Side-chain requirements for a minibinder against a Marinobacter PAS domain

The site on this PAS domain-containing protein from Marinobacter poses a problem of mixed chemistry. Its helices and strands present aliphatic and aromatic side chains interspersed with histidines and charged groups, so a binder has to cover nonpolar surface without burying polar atoms that lack partners.

Target sequence: MQLLQQKDFKALVDNHPRAIMLSTTEPRIAYVNRMFRAVTGYQADEVLGEAPSLLSSGMHSSEFYQAMWDSIDHQGRWEGLIWNRRKNGETYPQWLTIYPVEHDDRRFYAGVFMDVGDITAGDERLASLAYYDPLTELPNRSLF

Starting minibinder, 64 residues: MIDDEDYDDDAIDVLQELFERLLEEYMEENGLTPAEAYERLRTRPARPVRDLLADVAILYGRLQ

Structure prediction before any mutation:
């Protein structure tokens, strides 16, 4: 497989229809794309170097986050629904996937997410499918 | 201290390494060539929330 040139890949990430964030292990936000800015309402200079917890709604327990990080460490990713908060103060649900990445002997975490607050407003049937895996009673969650 | 432009350049390399690793792992797990992996990912059933690998595979297929 031929690698994309970095300028082509940068355009793919910058214009990707999902919000993308990269964090260091401190944690500090190291990168955000255009969709991240549209969904959250933050500009890059407002979040770079800050902890990702600035996006927190305050609605999740420390146990929730510990289970998230345990899944990343043991299963190599976490995927699930999380409630976060935009710059304007509105809480909203997002579907978030977190990947650990090793680069130059440093560890990073990539967060990829979609705002799912409007799914129920647009189509009730589609919203039902978003919360169900028709093959099992359990949601299709790698974290369970 | 790393400024925004230094991190931005490094960050794209990190993300590219992630995308390529995820695609490579998918190929290895399924015994696929790159062409077979792109085809399978492009045609797999729609999900309400797509993962990053599917989006990358679709974009790579469009660059052909």
């Amino acid at each position: 497989m031929q690698l994309l040139q970095q300028k082509d890949f940068k355009a793919l990430v910058d214009n990707h229809p999902r919000a993308i964030m990269l964090s260091t292990t401190e944690p500090r936000i190291a990168y955000v794309n255009r969709m991240f800015r549209a969904v959250t309402g933050y500009q890059a200079d407002e979040v770079l170097g800050e902890a990702p917890s600035l996006l927190s709604s305050g609605m999740h327990s420390s146990e929730f986050y510990q289970a998230m990080w345990d899944s990343i460490d043991h299963q190599g990713r976490w995927e699930g629904l999380i409630w976060n908060r935009r710059k304007n103060g509105e809480t909203y649900p997002q579907w978030l996937t977190i990947y650990p990445v090793e680069h130059d002997d440093r560890r990073f975490y990539a967060g990829v997410f979609m705002d799912v607050g409007d799914i129920t407003a647009g189509d009730e049937r589609l919203a039902s499918l978003a919360y169900y895996d028709p093959l099992t009673e359990l949601p299709n969650r790698s974290l369970f | 201290m790393i400024d925004d432009e230094d991190y931005d350049d490094d960050a794209i390399d990190v993300l590219q390494e992630l995308f390529e690793r995820l695609l490579e792992e998918y190929m290895e797990e399924n015994g696929l060539t790159p062409a077979e992996a792109y085809e399978r990912l492009r045609t797999r059933p729609a999900r309400p929330v797509r993962d990053l690998l599917a989006d990358v595979a679709i974009l790579y297929g469009r660059l052909q």

All structures and outcomes are computed rather than measured, with each change in binding reflecting how a structure prediction model rates that variant's interface. Each design is made from and compared with the parent sequence, the best one up to that point. Target residues are labelled as such, and all others belong to the binder.

1. The first design combines V14L and Q16F in helix 1 with Y38V in helix 2. V14 sits among target L22, V101, H103 and F108, Q16 hydrogen-bonds to the backbone of target L4, and Y38 has no stable contact. The set is predicted to be severely damaging, and no reliable binding mode emerges. Leucine may crowd a site suited to valine, and a phenylalanine side chain cannot supply the hydrogen bond.

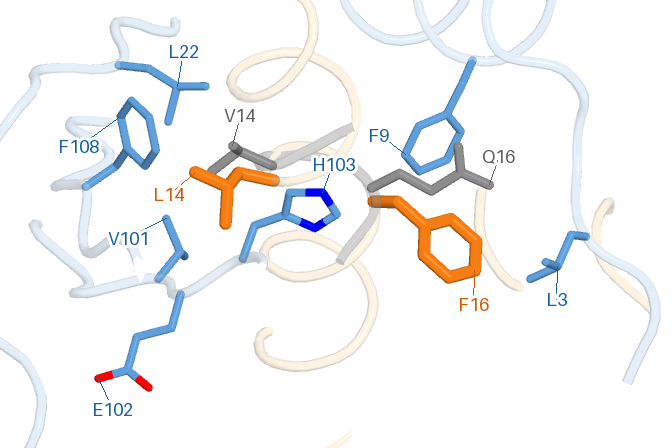
V14L and Q16F near target F9, L22, V101 and F108, with old side chains gray, new ones orange and target residues blue. Only one of the repeated predictions is pictured each time, with dashes for its possible hydrogen bonds; some don't hold up in repeat predictions, and the text doesn't count them.

2. F19N, L22N and P34I replace residues resting on target F9, Y99 and M1, respectively. The design comes out far behind in the prediction and cannot be placed confidently on the target. The two asparagines probably interrupt the nonpolar face of helix 1, although losing the helix 2 proline may also contribute.

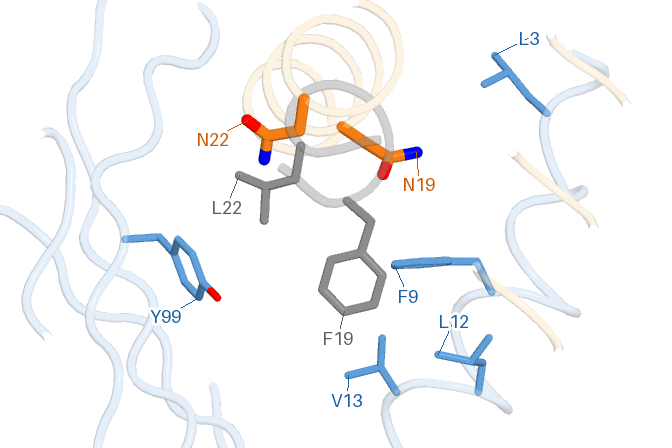
F19N and L22N, laid onto the parent's pose, near target F9, V13 and Y99.

3. E17Y changes a helix 1 glutamate hydrogen-bonded to target H103, and M27A shortens a methionine touching target M1. Predicted binding is essentially unchanged, and the parent sequence is kept. In a shifted pose, Y17 lies against target V101 and H103 while A27 loses contact, so the new packing may simply offset what is given up.

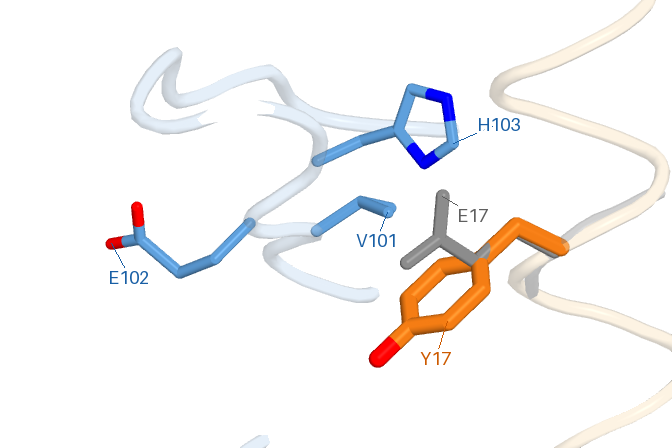
E17Y beside target V101, E102 and H103.

4. Y7V, I12F and L22Y all fall in helix 1, where Y7 grazes target A30, I12 nestles among target Q6, F9, K10 and Y31, and L22 meets target Y99. Together they are predicted to be highly damaging. No dependable complex is available to inspect, but an aromatic ring may be too bulky for the enclosed position 12.

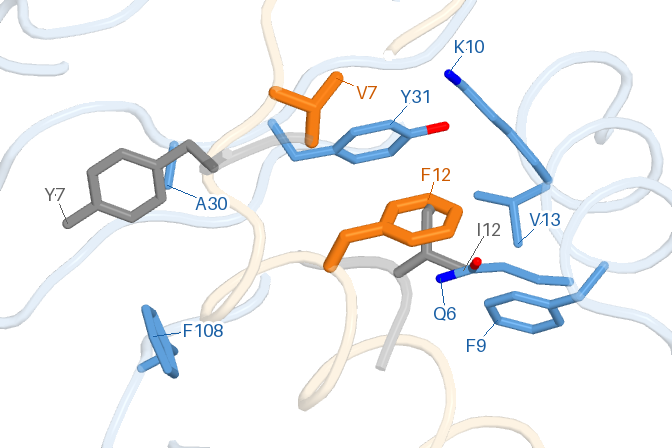
I12F and Y7V with target Q6, F9, K10, A30 and Y31.

5. E17I removes the hydrogen bond to target H103, while A46I enlarges a loop residue with no regular partner. This design comes out ahead in the prediction and becomes the parent sequence. The binder shifts, with I17 resting on target H103 and I46 brushing target R18 and L129. Nonpolar contact appears able to replace the hydrogen bond, but the gain cannot be assigned to either mutation alone.

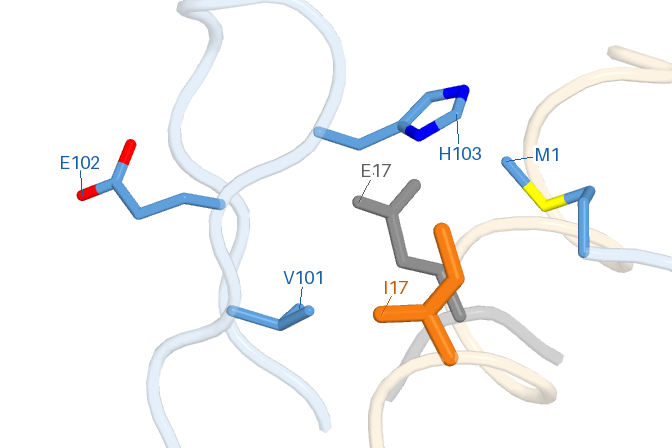
E17I near target M1, V101 and H103.

6. R47N alters a loop arginine that forms a salt bridge with target E79 and contacts target L129 and Y132. V49A trims a helix 3 valine lying on target T97, Y99 and V112. The pair is predicted to be damaging. Neither new residue holds a contact, and P48 leaves target V112, suggesting that the start of helix 3 loses its footing.

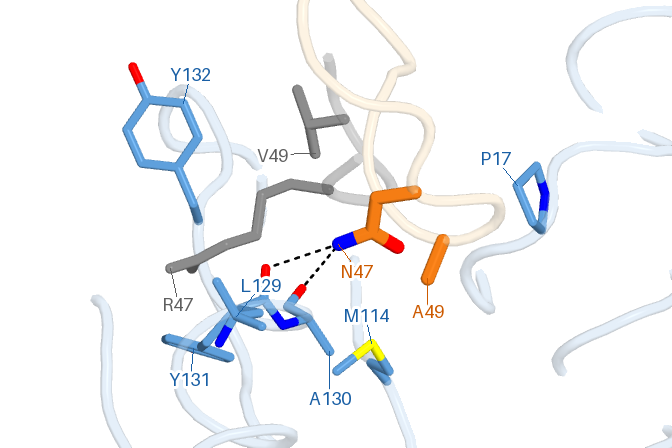
R47N and V49A, with the parent laid onto the new pose, near target M114, L129 and Y132.

7. E5D and D10E change two acidic residues without stable contacts, and R47N again replaces the partner of target E79. The combination is predicted to be advantageous, and all three mutations are carried forward. E10 reaches target H103 and forms a salt bridge with target R106, plausibly through its extra methylene. N47 now hydrogen-bonds to target E79, and Y26 to target E137. Arginine is therefore dispensable here, which casts suspicion on V49A in design 6.

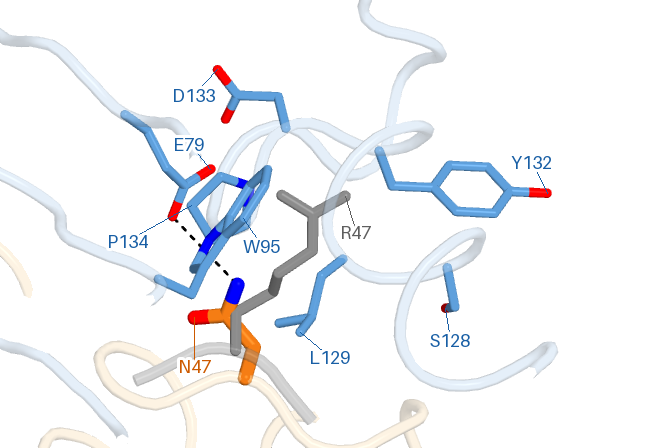
R47N among target E79, W95, L129 and P134.

8. I12A shrinks the isoleucine seated against target F9 and Y31. It comes with E20V and Y60K, at residues that engage target L4 through a hydrogen bond to its backbone and through packing, respectively. The prediction puts this design far behind, with no well-defined placement. Alanine probably leaves a nonpolar gap, though the other mutations may share responsibility.

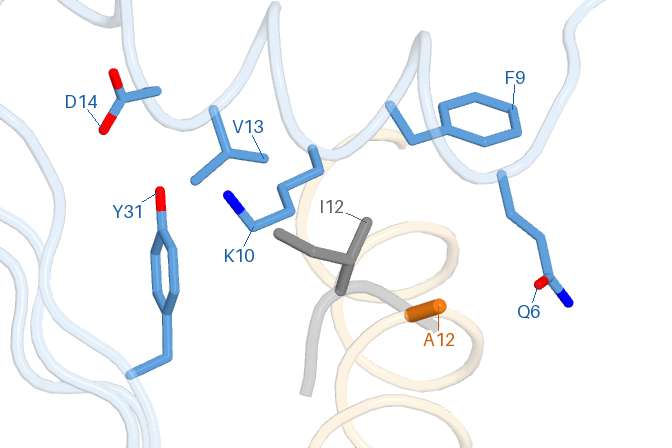
I12A facing target Q6, F9, K10 and Y31.

9. D8E lengthens the salt-bridge partner of target K10, L18Y replaces a leucine on target Y99 and V101, and L53R replaces one on target L135. The predicted effect is strongly damaging. E8 keeps the salt bridge, but the pose moves, Y18 reaches target A110 and V112, and R53 lies near target R77. Both added bulk and repulsion between positive charges are plausible causes.

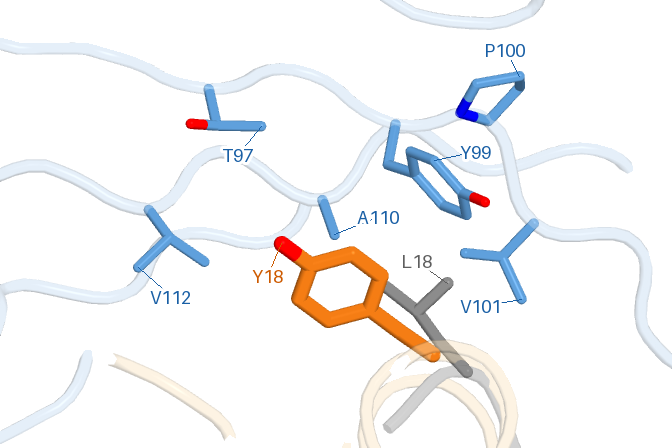
L18Y with target Y99, V101, A110 and V112.

10. L22Q puts an amide where leucine spans target Y99 and L135, and L41F enlarges a helix 2 residue that skims target L135. The design falls far behind the parent sequence in the prediction. Q22 retains only target Y99, F41 has no lasting contact, and Y26 separates from target L135 and E137 as the binder shifts. Glutamine may be too polar to hold this target loop.

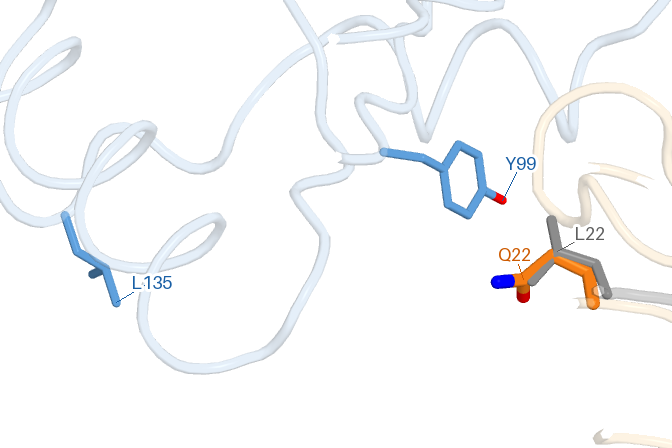
L22Q beside target Y99 and L135.

11. Y7F and Y60M replace tyrosines that touch target L48 and L4, respectively. In the prediction, the pair comes out behind. F7 has no persistent partner, and M60 only brushes target M1, Q2 and L4. A flexible methionine may support the target's N-terminal segment less well than a ring, although neither mutation is tested alone.

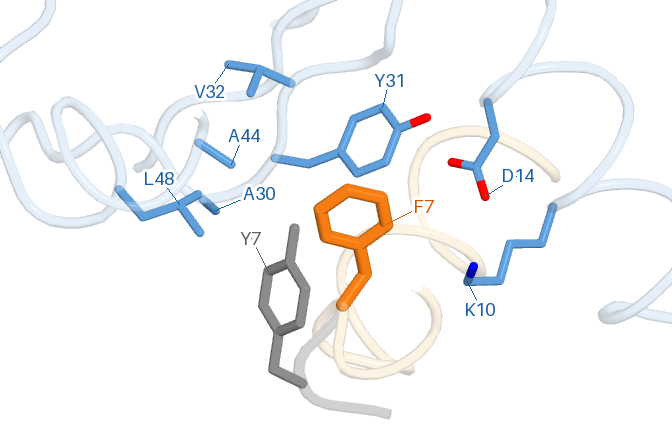
Y7F near target A30, Y31, V32 and L48.

12. Q16G removes the side chain that hydrogen-bonds to target L4 and leans on target F9, while V49A shortens the valine on target T97 and Y99. These mutations are predicted to be very damaging. Only glancing contacts remain, from G16 to target F9 and from A49 to target R18. Two separate anchors probably weaken at once, and glycine may also destabilize helix 1.

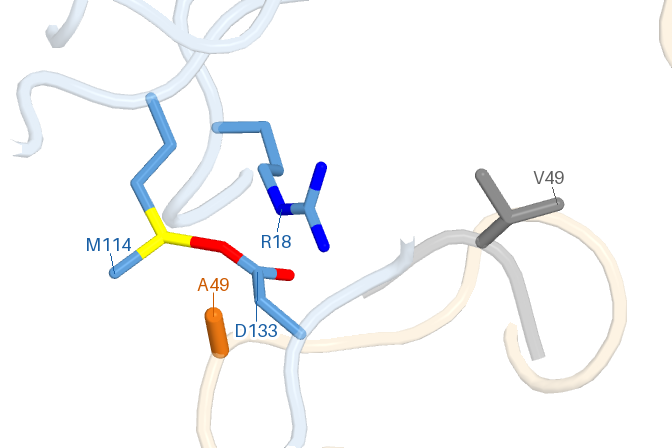
V49A, with the parent laid onto the new pose, near target R18, M114 and D133.

13. I12Q makes the residue against target F9 and Y31 polar. D55E lengthens an aspartate hydrogen-bonded to target H16, and Y60H exchanges the ring on target L4. The design comes out behind in the prediction. Q12 touches only target K10 and E55 only target L12, whereas H60 meets target M1, L3 and L4. The losses at positions 12 and 55 are the likelier explanation.

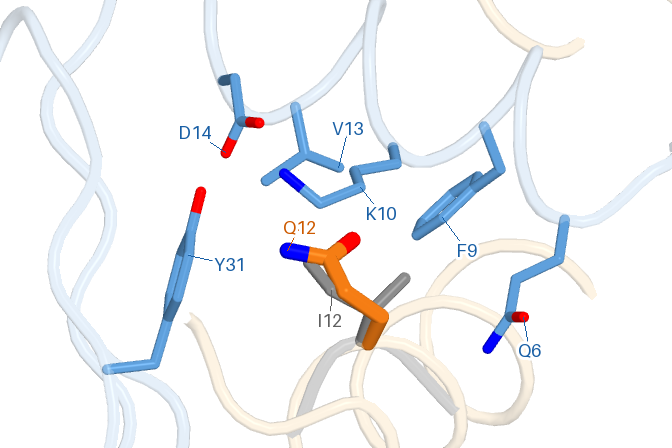
I12Q with target Q6, F9, K10 and Y31.

14. D4P alters a loop residue with no consistent contact, and Y7F removes the hydroxyl from the tyrosine on target L48. The pair is predicted to be tolerated, with no clear gain, and is not retained. F7 settles among target Y31, V32, A44 and L48, and P4 grazes target K10. Losses elsewhere, including the salt bridge from D8 to target K10, may cancel the added packing.

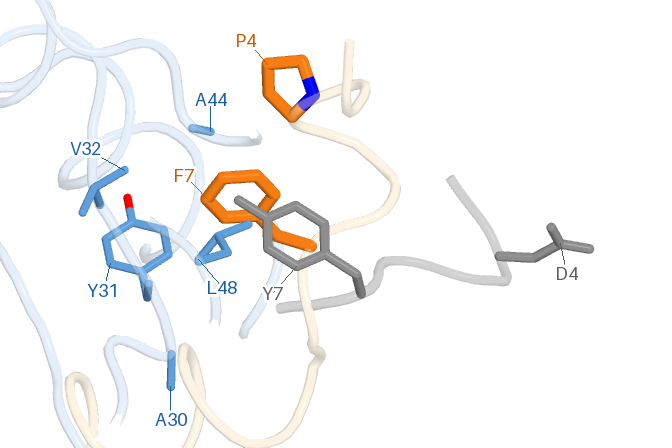
Y7F and D4P, shown with target Y31, V32, A44 and L48.

15. D6E changes a residue without a stable partner, L18Y replaces the leucine on target Y99 and V101, and D55G removes a side chain contacting target L12 and H16. The prediction places the design far behind. E6 stays unengaged, Y18 keeps only target V101, and G55 scarcely reaches target L12. As in design 9, binder L22 loses target Y99, hinting that tyrosine at position 18 disturbs its neighbor, though glycine in helix 3 could also be costly.

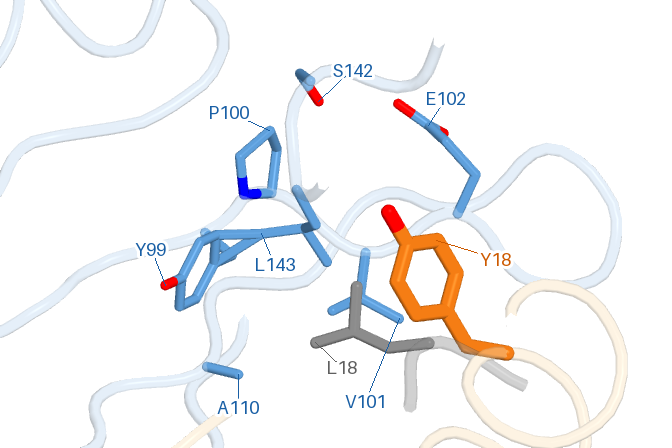
L18Y near target Y99, P100, V101 and A110.

16. A11H, L15F and L63F introduce three rings. In the parent sequence, A11 touches target Y31, L15 sits among target F9, I20, L22 and Y31, and L63 meets target L4. The set is predicted to be severely damaging. H11 hydrogen-bonds to the backbone of target A30 and F15 extends its contacts, but the binder shifts, F63 disengages and contacts with target L135 are lost. Local bulk seems to come at the expense of the overall fit.

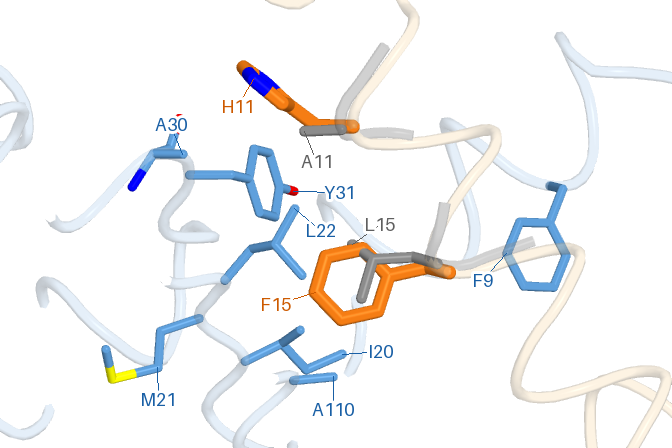
L15F and A11H among target F9, I20, L22, A30 and Y31.

17. I12N places a small amide at the position packed against target F9 and Y31, and N47V removes the group hydrogen-bonded to target E79. This design ends up far behind in the prediction, without a credible binding mode. Every design that replaces I12 fares worse, which suggests a need for its shape and nonpolar character, although other mutations always accompany the change.

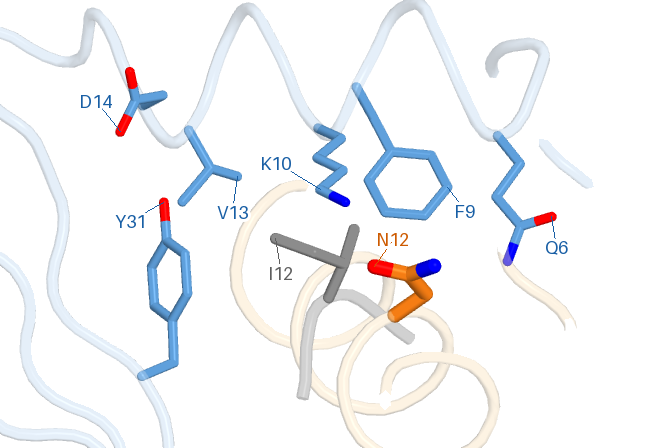
I12N beside target Q6, F9, K10 and Y31.

18. Y7F, at the tyrosine touching target L48, is paired with E20V, at the glutamate hydrogen-bonded to the backbone of target L4. The pair is predicted to be advantageous, and both mutations are kept. V20 rests on target M1 and L4, and E24 gains a hydrogen bond to the backbone of target Q2, while D8 loses its salt bridge. Because F7 makes no stable contact, nonpolar packing by V20 is the likelier source of the gain. This also suggests that E20V is not the main liability in design 8.

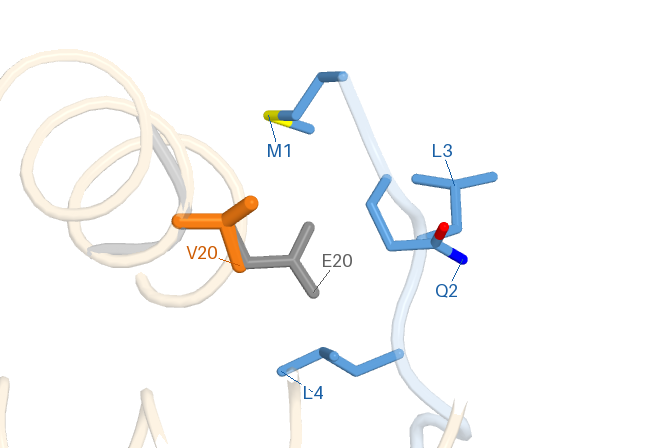
E20V against target M1, Q2, L3 and L4.

Design 18 is the best overall, carrying E5D, Y7F, D10E, E17I, E20V, A46I and R47N. It comes out far ahead of the starting design in the prediction, and its interface is modelled with confidence.

Final sequence: MIDDDDFDDEAIDVLQILFVRLLEEYMEENGLTPAEAYERLRTRPINPVRDLLADVAILYGRLQ

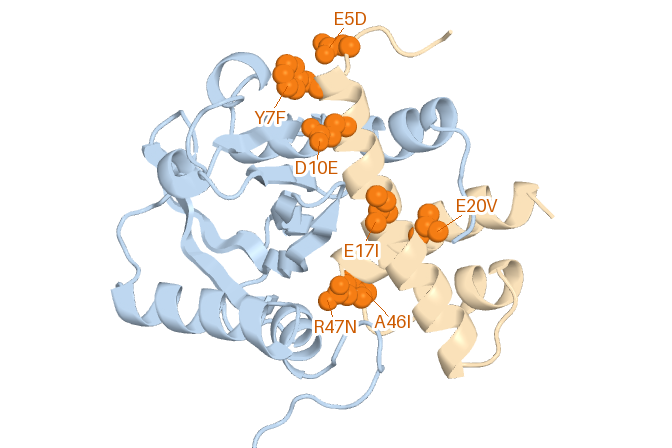
The final complex, with the target pale blue, the binder pale orange and side chains that differ from the start as orange spheres.

The predictions favor a helix 1 whose nonpolar face is closely matched in size to the target. A11, I12 and L15 cover the patch around target F9 and Y31, V14 and L18 meet target V101, F19 lies on target F9, V13 and V112, and binder L22 bridges target Y99 and L135. Branched aliphatic residues at positions 17 and 20 appear to suit target H103, M1 and L4. In helix 3, the favored designs keep valine at position 49 against target T97 and Y99, and an aromatic ring at position 60 against target L4.

Around this core, the predictions favor polar side chains that reach a specific partner: E10 for target R106, Q16 for the backbone of target L4, N47 for target E79 and D55 for target H16. Since the mutations come in groups, the cautions for single positions are inferences. The predictions disfavor replacing I12, adding bulk at positions 11, 14, 15 or 18, making positions 19 or 22 polar, cutting positions 16, 49 or 55 back to glycine or alanine, and placing a positive charge at position 53 near target R77.